Editing a minibinder against a Shewanella GyrI-like protein

The surface that the binder covered on its target, a GyrI-like domain-containing protein from Shewanella, was built from helices, loops and short stretches of strand. It mixed aromatic and aliphatic side chains with polar and acidic ones. The binder, a 71-residue minibinder, met it with three helices and a C-terminal tail. All structures and outcomes here were predicted by a model, and none was measured in an experiment.

Target sequence: MKLIHLDDKQIHGLKVRTNNAAEMQPASGKIGPLWQQFHARYGSRLNAGTPVYGVYHEYQSDMHADFSVLAGTTADSLAAASADNAMAEVTLVAGDYLQFSAEGEMPGSVIDLWGRVWAYFASADCPYRRRYLTDFECYPNDSRVEICIGVVG

Starting binder sequence: GKSPFEQVKEYLEELLRYLEENGGDDPDGREKIAMVEELLEYLRENKDNLSDDDLIQILFAFKAVLFERRR

Modelled complex:
Amino acid sequence: MKLIHLDDKQIHGLKVRTNNAAEMQPASGKIGPLWQQFHARYGSRLNAGTPVYGVYHEYQSDMHADFSVLAGTTADSLAAASADNAMAEVTLVAGDYLQFSAEGEMPGSVIDLWGRVWAYFASADCPYRRRYLTDFECYPNDSRVEICIGVVG
Amino acid sequence: GKSPFEQVKEYLEELLRYLEENGGDDPDGREKIAMVEELLEYLRENKDNLSDDDLIQILFAFKAVLFERRR
Repeated sequence: MKLIHLDDKQIHGLKVRTNNAAEMQPASGKIGPLWQQFHARYGSRLNAGTPVYGVYHEYQSDMHADFSVLAGTTADSLAAASADNAMAEVTLVAGDYLQFSAEGEMPGSVIDLWGRVWAYFASADCPYRRRYLTDFECYPNDSRVEICIGVVG
Repeated sequence: GKSPFEQVKEYLEELLRYLEENGGDDPDGREKIAMVEELLEYLRENKDNLSDDDLIQILFAFKAVLFERRR
């Protein structure tokens, strides 16, 4: 885990609006279909070195209310699809982030990584507070995941 | 209502049944089955150490891995 400062970065893809209760129900969950649609629409434009992002943003307040999820990649990777009117975009908001990373076979590596993220923020000694502007997962390749959580501290 | 742990566990059990009935005979379906089984085992082993927020975010990331890359 390390504290990093990021500049604004634009991510393009597909977006849904959801909440935790909806996502725990197979009939109302939107995150699964989001990723399926992203792959179906843009997957042929991605190669092994193309980073894939899952971006949590547009929080109504925090993670316990409504928020948006964008499945996407860098603008350069989707340049040939620029005329696609279904394409959405999000800016990863400039600021301080805590970056957690793992390497290994998925889903085990990403499951373990999220467990470490929540253990860190659940600690009574955690000196950071979450911003709830943009938080994201980045998959730079098939064996590495990075989770960046926007913070103030 | 049911706890978030019970809701996520039931979601995964239902997904597992669906995959076993509809995809268990091919390599991609078997890989997805193995992934769901891995998460169910993780939840069982960590039941007392996972907050509601942990469970939900793990489910979101799991959906990303299961449904997007390589499938």

The binder's third helix ran across the site from target W118 to W35. Its first helix lay against target M24 to P26, and its second against P107 and I111. A script chose the edits, applying them each time to the best design so far.

The first variant was Q7I+L59F. Binder Q7, in the first helix, and L59, in the third, both rested against target M24. The predicted effect was unfavorable for binding, and the starting design was kept. The model could not place the variant with confidence. A larger ring may have crowded M24, but the pair did not reveal each edit's share.

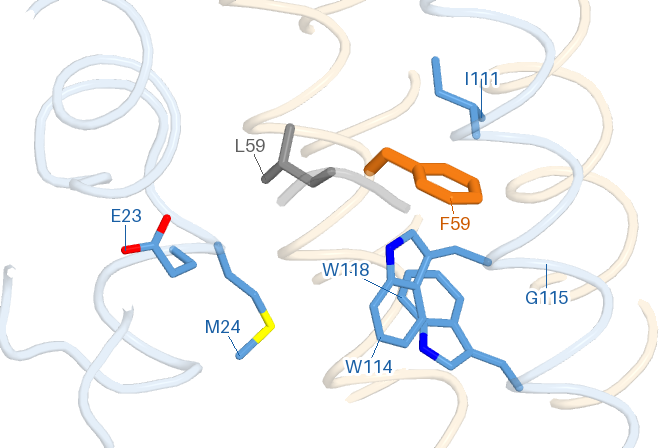
Binder L59F, with the old side chain gray, the new one orange, and target residues including M24, I111 and W114 blue. The close-ups each come from a single predicted structure, whose polar contacts are dashed; the text goes by what most predictions agree on, which may be fewer bonds.

K63S shortened a third-helix lysine that formed a salt bridge with target E23, hydrogen-bonded to its backbone and touched I31 and G32. Per the model, binding moved neither up nor down to any clear degree, and the edit was not kept. Serine only grazed target I31, G32 and W35, while binder Q57, A61 and E68 picked up target M63, W114 and V52, respectively. Those gains may have offset the loss, or the salt bridge may have been worth little.

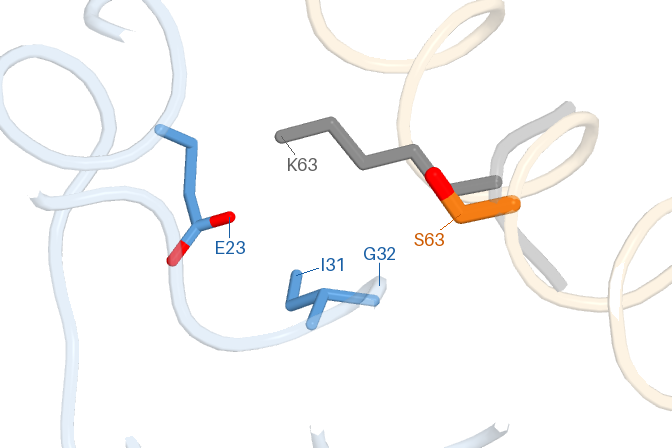
Binder K63S with target E23, I31 and G32.

E68Q removed the charge at the start of the tail, where glutamate lay against target W35 and F38 and made a backbone hydrogen bond to H39. Against the best design so far, predicted binding was stronger, and E68Q was carried forward. Glutamine contacted target H39, binder A64 reached target Y139, and binder R70 met target N141 and hydrogen-bonded to the Y139 backbone. A neutral amide is easier to shield from water than a carboxylate, which may have helped the tail settle beside these aromatic rings.

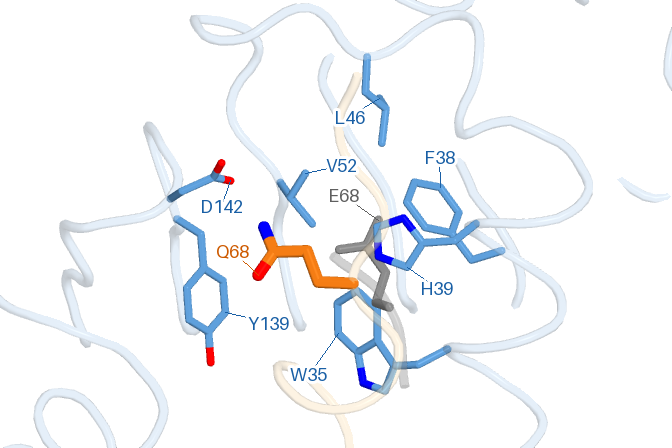
Binder E68Q with target W35, F38, H39 and Y139.

R69M replaced the next tail residue, an arginine leaning on target H39. Its computed effect was unfavorable for binding, so arginine stayed. Methionine made only a glancing contact with target M106. Binder A64 lost target Y139, and binder R70 lost hydrogen bonds to the backbone of target N47 and T50, suggesting that the tail had shifted.

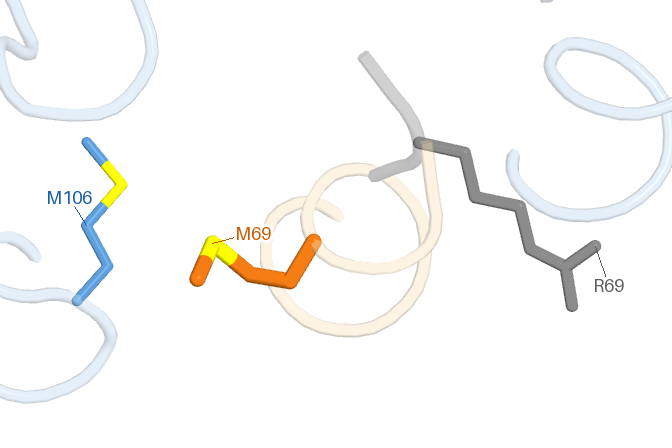
Binder R69M with target M106, the old binder overlaid on the new pose.

Y11R+A64V changed a first-helix tyrosine lying on target Q25 and P26 and a third-helix alanine set against target W35 and Y139. Modelled binding moved sharply downward, and both edits were dropped. No dependable arrangement of the complex emerged. Losing a ring against proline could have mattered, as could fitting a branched side chain into alanine's space, but the effects could not be separated.

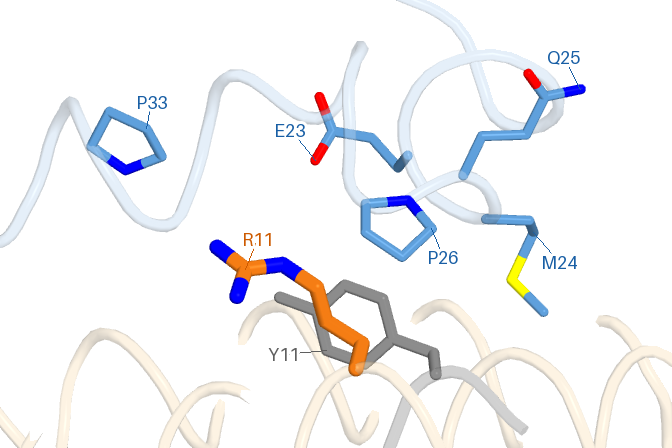
Binder Y11R with target M24, Q25 and P26.

I58N put an amide in place of a third-helix isoleucine that touched target I111. The variant was predicted to bind more weakly than the best design so far and was set aside. Its position on the target was uncertain. Asparagine was probably a poor partner for the hydrocarbon side chain of I111, and it also tends to weaken helices.

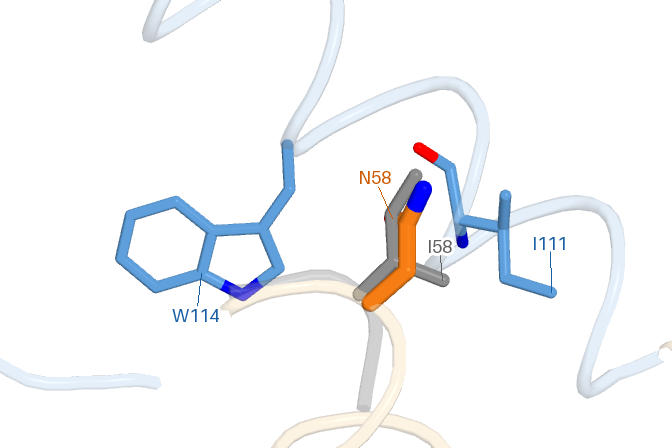
Binder I58N with target I111 and W114.

A64M lengthened the small side chain facing target W35 and Y139. The predicted effect on binding was unfavorable, and alanine remained. The model settled on no reliable complex. Both variants that enlarged this position had fared badly, which hinted at limited room, although valine had come with a second edit.

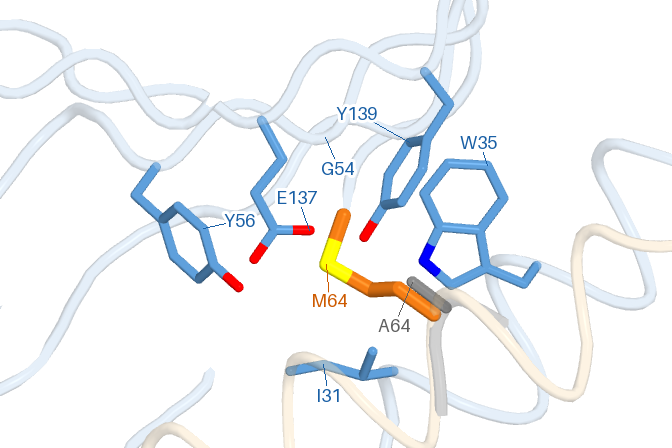
Binder A64M with target W35, Y56, E137 and Y139.

Y42N removed a second-helix ring that lay against target I111. Per the model, binding moved downward, so tyrosine was retained. Asparagine scarcely reached I111. Binder Q68 gained target W35, but binder A64 lost target Y139, and binder R70 lost its bonds to the target backbone at N47 and T50. As with I58N, the likely lesson was that I111 suited a sizeable nonpolar cover.

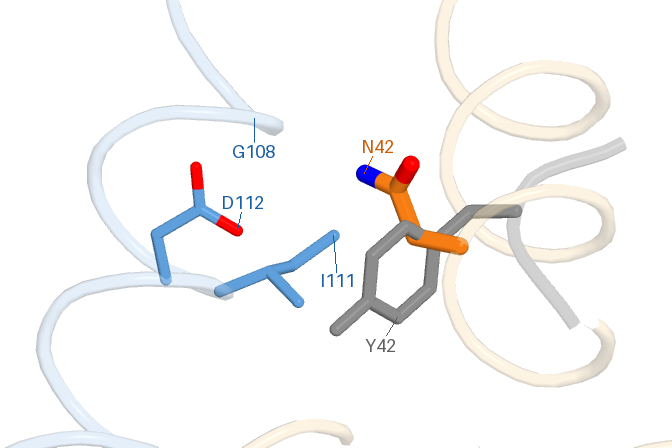
Binder Y42N with target G108, I111 and D112.

Y11L+F62P altered the tyrosine over target Q25 and P26 along with a third-helix phenylalanine on target P107. Predicted binding was weaker than for the best design so far, and neither edit was kept. The new contacts could not be read with confidence. Proline lacks the backbone hydrogen a helix needs and may have distorted this one, though the missing tyrosine ring could also have contributed.

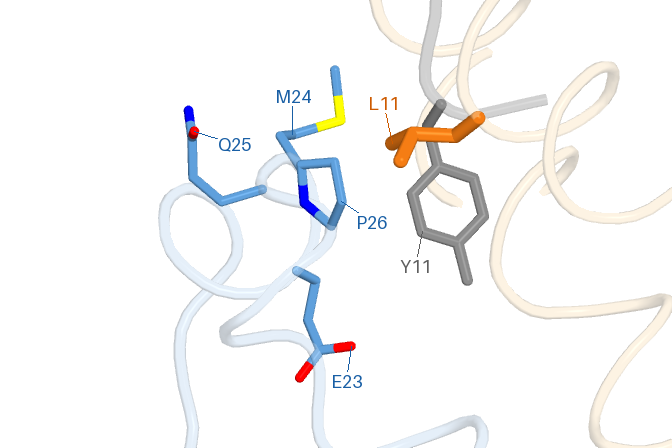
Binder Y11L with target E23, M24, Q25 and P26.

M35Y exchanged a second-helix methionine, in contact with target P107, for tyrosine. The computed effect was strongly unfavorable for binding, and methionine stayed. The model found no convincing placement for the binder. Perhaps a rigid ring could not fit where a flexible chain had adapted to the proline.

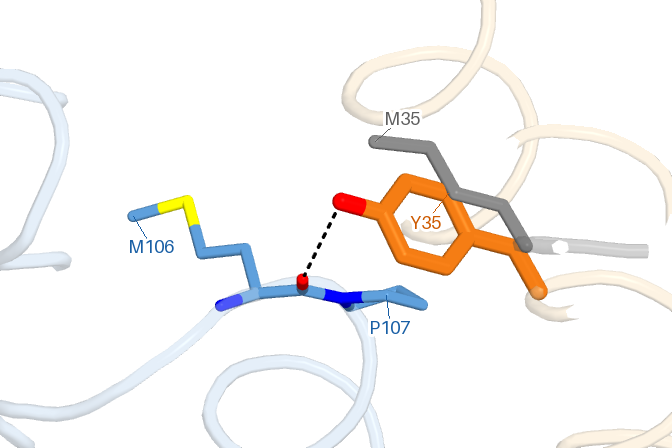
Binder M35Y with target M106 and P107.

F67Y added a hydroxyl to the binder ring at the end of the third helix, which sat against target G32, W35 and Q36. Modelled binding moved upward, and F67Y joined E68Q in the best design so far. Tyrosine kept the same neighbors. Elsewhere, binder D53 gained a hydrogen bond to target H64, and binder A64 lost target Y139. The hydroxyl may have suited a partly exposed edge, but the local contacts did not explain the gain.

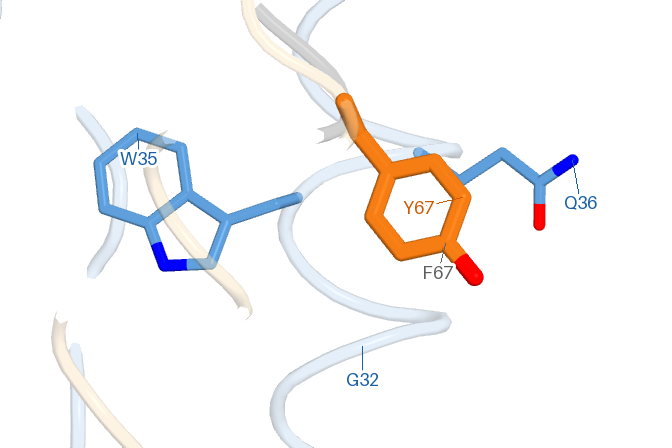
Binder F67Y with target G32, W35 and Q36.

R71L replaced the binder's terminal arginine, which touched target L46, N47 and N141, hydrogen-bonded to the backbone of T50 and Y139, and formed a salt bridge with D142. Predicted binding was far weaker than for the best design so far, and the edit was discarded. Leucine merely brushed target N47, A48 and D142. Binder V65 gained target V110, but the hydrogen bonds from binder D53 and Q57 to target H64 and Y56 vanished, as did binder F60's contact with Y56. With no charge or side-chain donors, leucine probably could not anchor the tail.

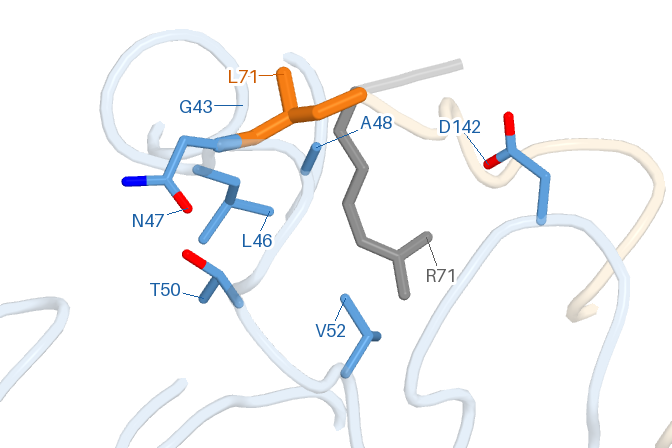
Binder R71L with target L46, N47, T50 and D142.

E38N shortened and neutralized a second-helix glutamate lying against target P107. The predicted effect was strongly unfavorable for binding, so glutamate was kept. Asparagine held no consistent contact with the target. Binder L39 lost target I111, binder F60 lost target N20, and the hydrogen bond to target H64 disappeared. Glutamate's reach or its greater preference for helices may have helped seat the binder.

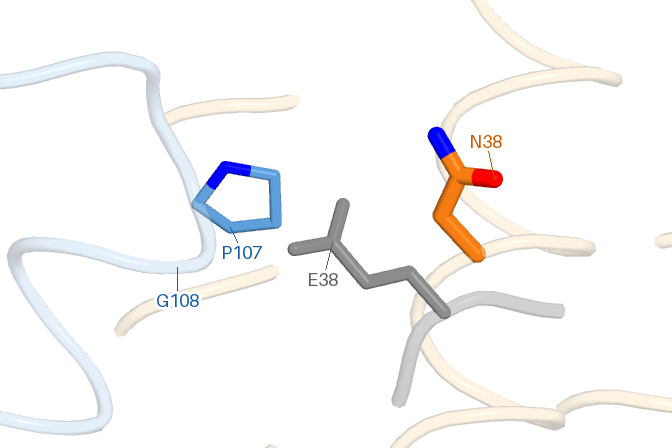
Binder E38N with target P107 and G108.

R71K kept the positive charge at the terminus, where arginine engaged target D142 and the backbone of T50 and Y139. Per the model, binding moved downward, and arginine again stayed. Lysine found no lasting partner, and among other shifts binder Q57 lost its hydrogen bond to target Y56. Together with R71L, this suggested that charge was not enough and that the site favored arginine's broad array of hydrogen-bond donors.

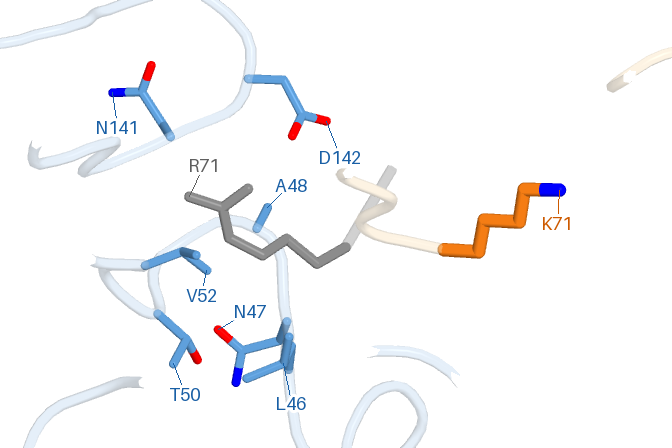
Binder R71K with target N47, T50, N141 and D142.

F60Y added a hydroxyl to a third-helix ring surrounded by target N20, E23, I31, Y56 and the target's own F67. Predicted binding was roughly equivalent to that of the best design so far, and the edit was not adopted. Tyrosine hydrogen-bonded to N20 and kept the other neighbors, while binder A64 regained target Y139. The new bond may only have repaid the cost of taking the hydroxyl out of water.

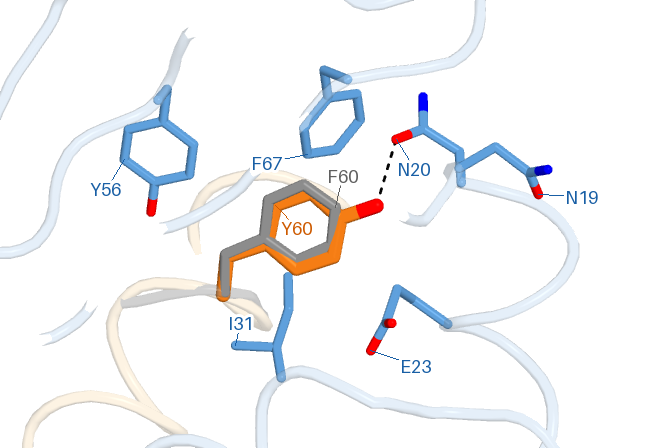
Binder F60Y with target N20, E23, I31, Y56 and F67.

D54Q+F60H changed a third-helix aspartate beside target W118 and that same phenylalanine amid target N20, E23, I31, Y56 and F67. The computed effect was strongly favorable for binding, and both edits were carried forward. Glutamine stayed against W118, and histidine hydrogen-bonded to N20 while keeping the ring's other contacts. Binder S51 gained a hydrogen bond to target W118, and binder R69 met target H39. A neutral residue beside the tryptophan, a compact polar ring, or both may have helped, so neither edit could take the credit. F60Y had also bonded to N20, making that bond an unlikely explanation by itself.

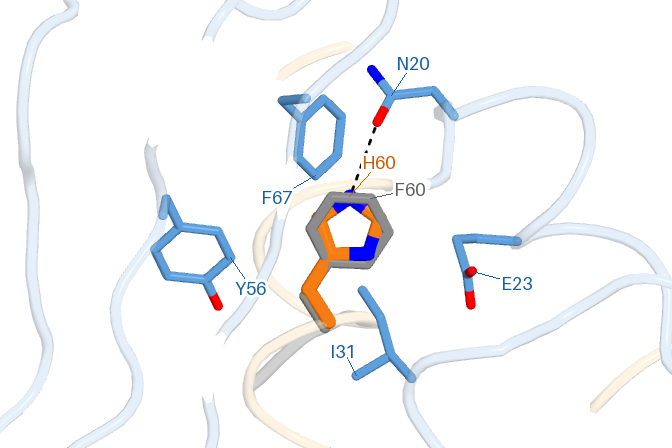
Binder F60H with target N20, E23, I31, Y56 and F67.

Q7I, now without L59F, replaced the first-helix glutamine touching target M24. Modelled binding moved downward, and glutamine was retained. Isoleucine still touched M24, and binder E38 gained a hydrogen bond to the backbone of target G108. However, binder L59 lost target M24, binder H60 lost target F67, and binder S51 lost its bond to target W118. The branched side chain may have nudged the binder out of position, which would also fit the earlier paired variant.

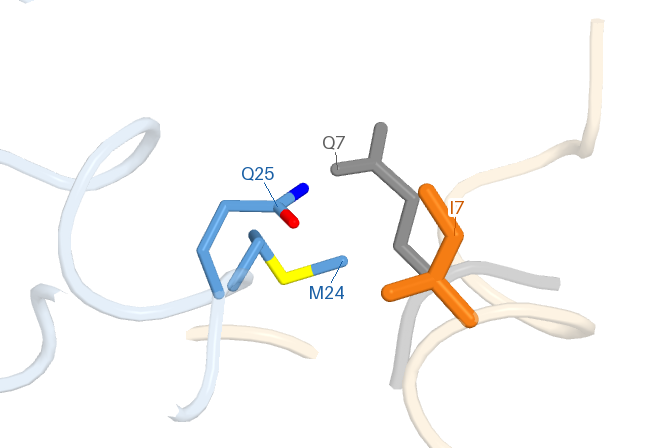
Binder Q7I with target M24 and Q25.

M35Q put a polar side chain of similar length in place of the methionine on target P107. Predicted binding was weaker than for the best design so far, and the edit was dropped. Glutamine still reached P107, and binder V65 and Q68 gained target V110 and Y139, but binder S51, A61 and R69 lost their respective links to target W118, V110 and H39. Read alongside M35Y, this suggested a preference for a side chain both flexible and nonpolar.

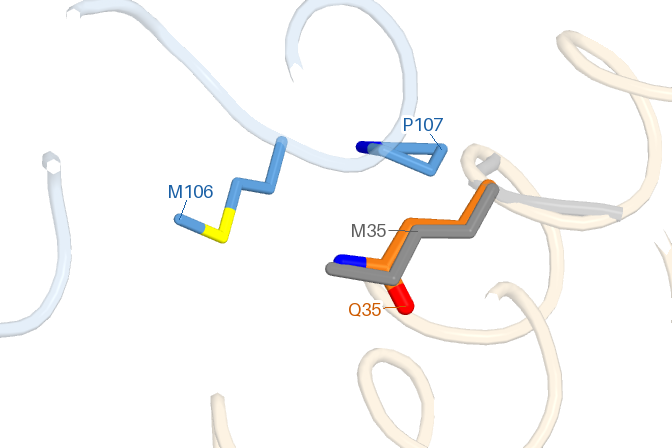
Binder M35Q with target M106 and P107.

The best design overall carried D54Q+F60H+F67Y+E68Q. It was predicted to bind far better than the starting design, and its interface was modelled with confidence.

Final binder sequence: GKSPFEQVKEYLEELLRYLEENGGDDPDGREKIAMVEELLEYLRENKDNLSDDQLIQILHAFKAVLYQRRR

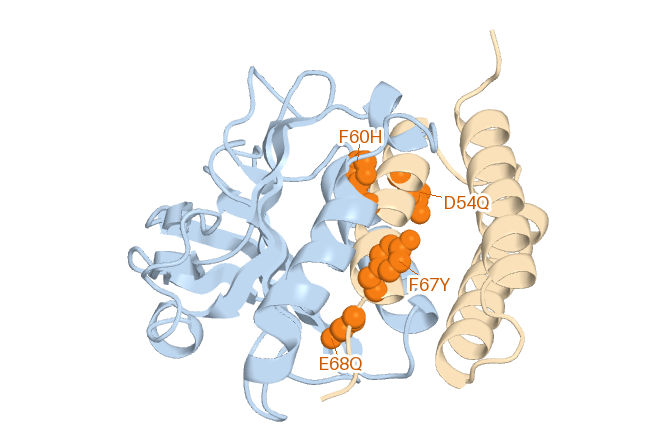
The whole final complex, with the target pale blue, the binder pale orange and the side chains that differ from the start as orange spheres.

Against this target, the predictions favored an interface carried by the binder's third helix and tail. They favored glutamine at binder 54 beside target W118, together with histidine at binder 60 beside target N20 and Y56. Farther along, they preferred a small alanine at binder 64 and tyrosine at 67, both against target W35, while the salt bridge from binder K63 appeared dispensable. In the tail, they favored neutral Q68 and arginine at 69 beside target H39, and arginine at binder 71 to engage target D142 and the nearby backbone.

Around target P107 and I111, the predictions favored keeping binder M35, Y42 and I58 as nonpolar cover, along with the long side chain of binder E38. Near target M24 to P26 they favored binder Q7 and, less certainly, Y11, which was only changed in pairs. The binder edits they counted against were asparagine at 38, 42 or 58, a ring or an amide at 35, isoleucine at 7, extra bulk at 64, methionine at 69, leucine or even lysine at 71, and probably proline within the third helix.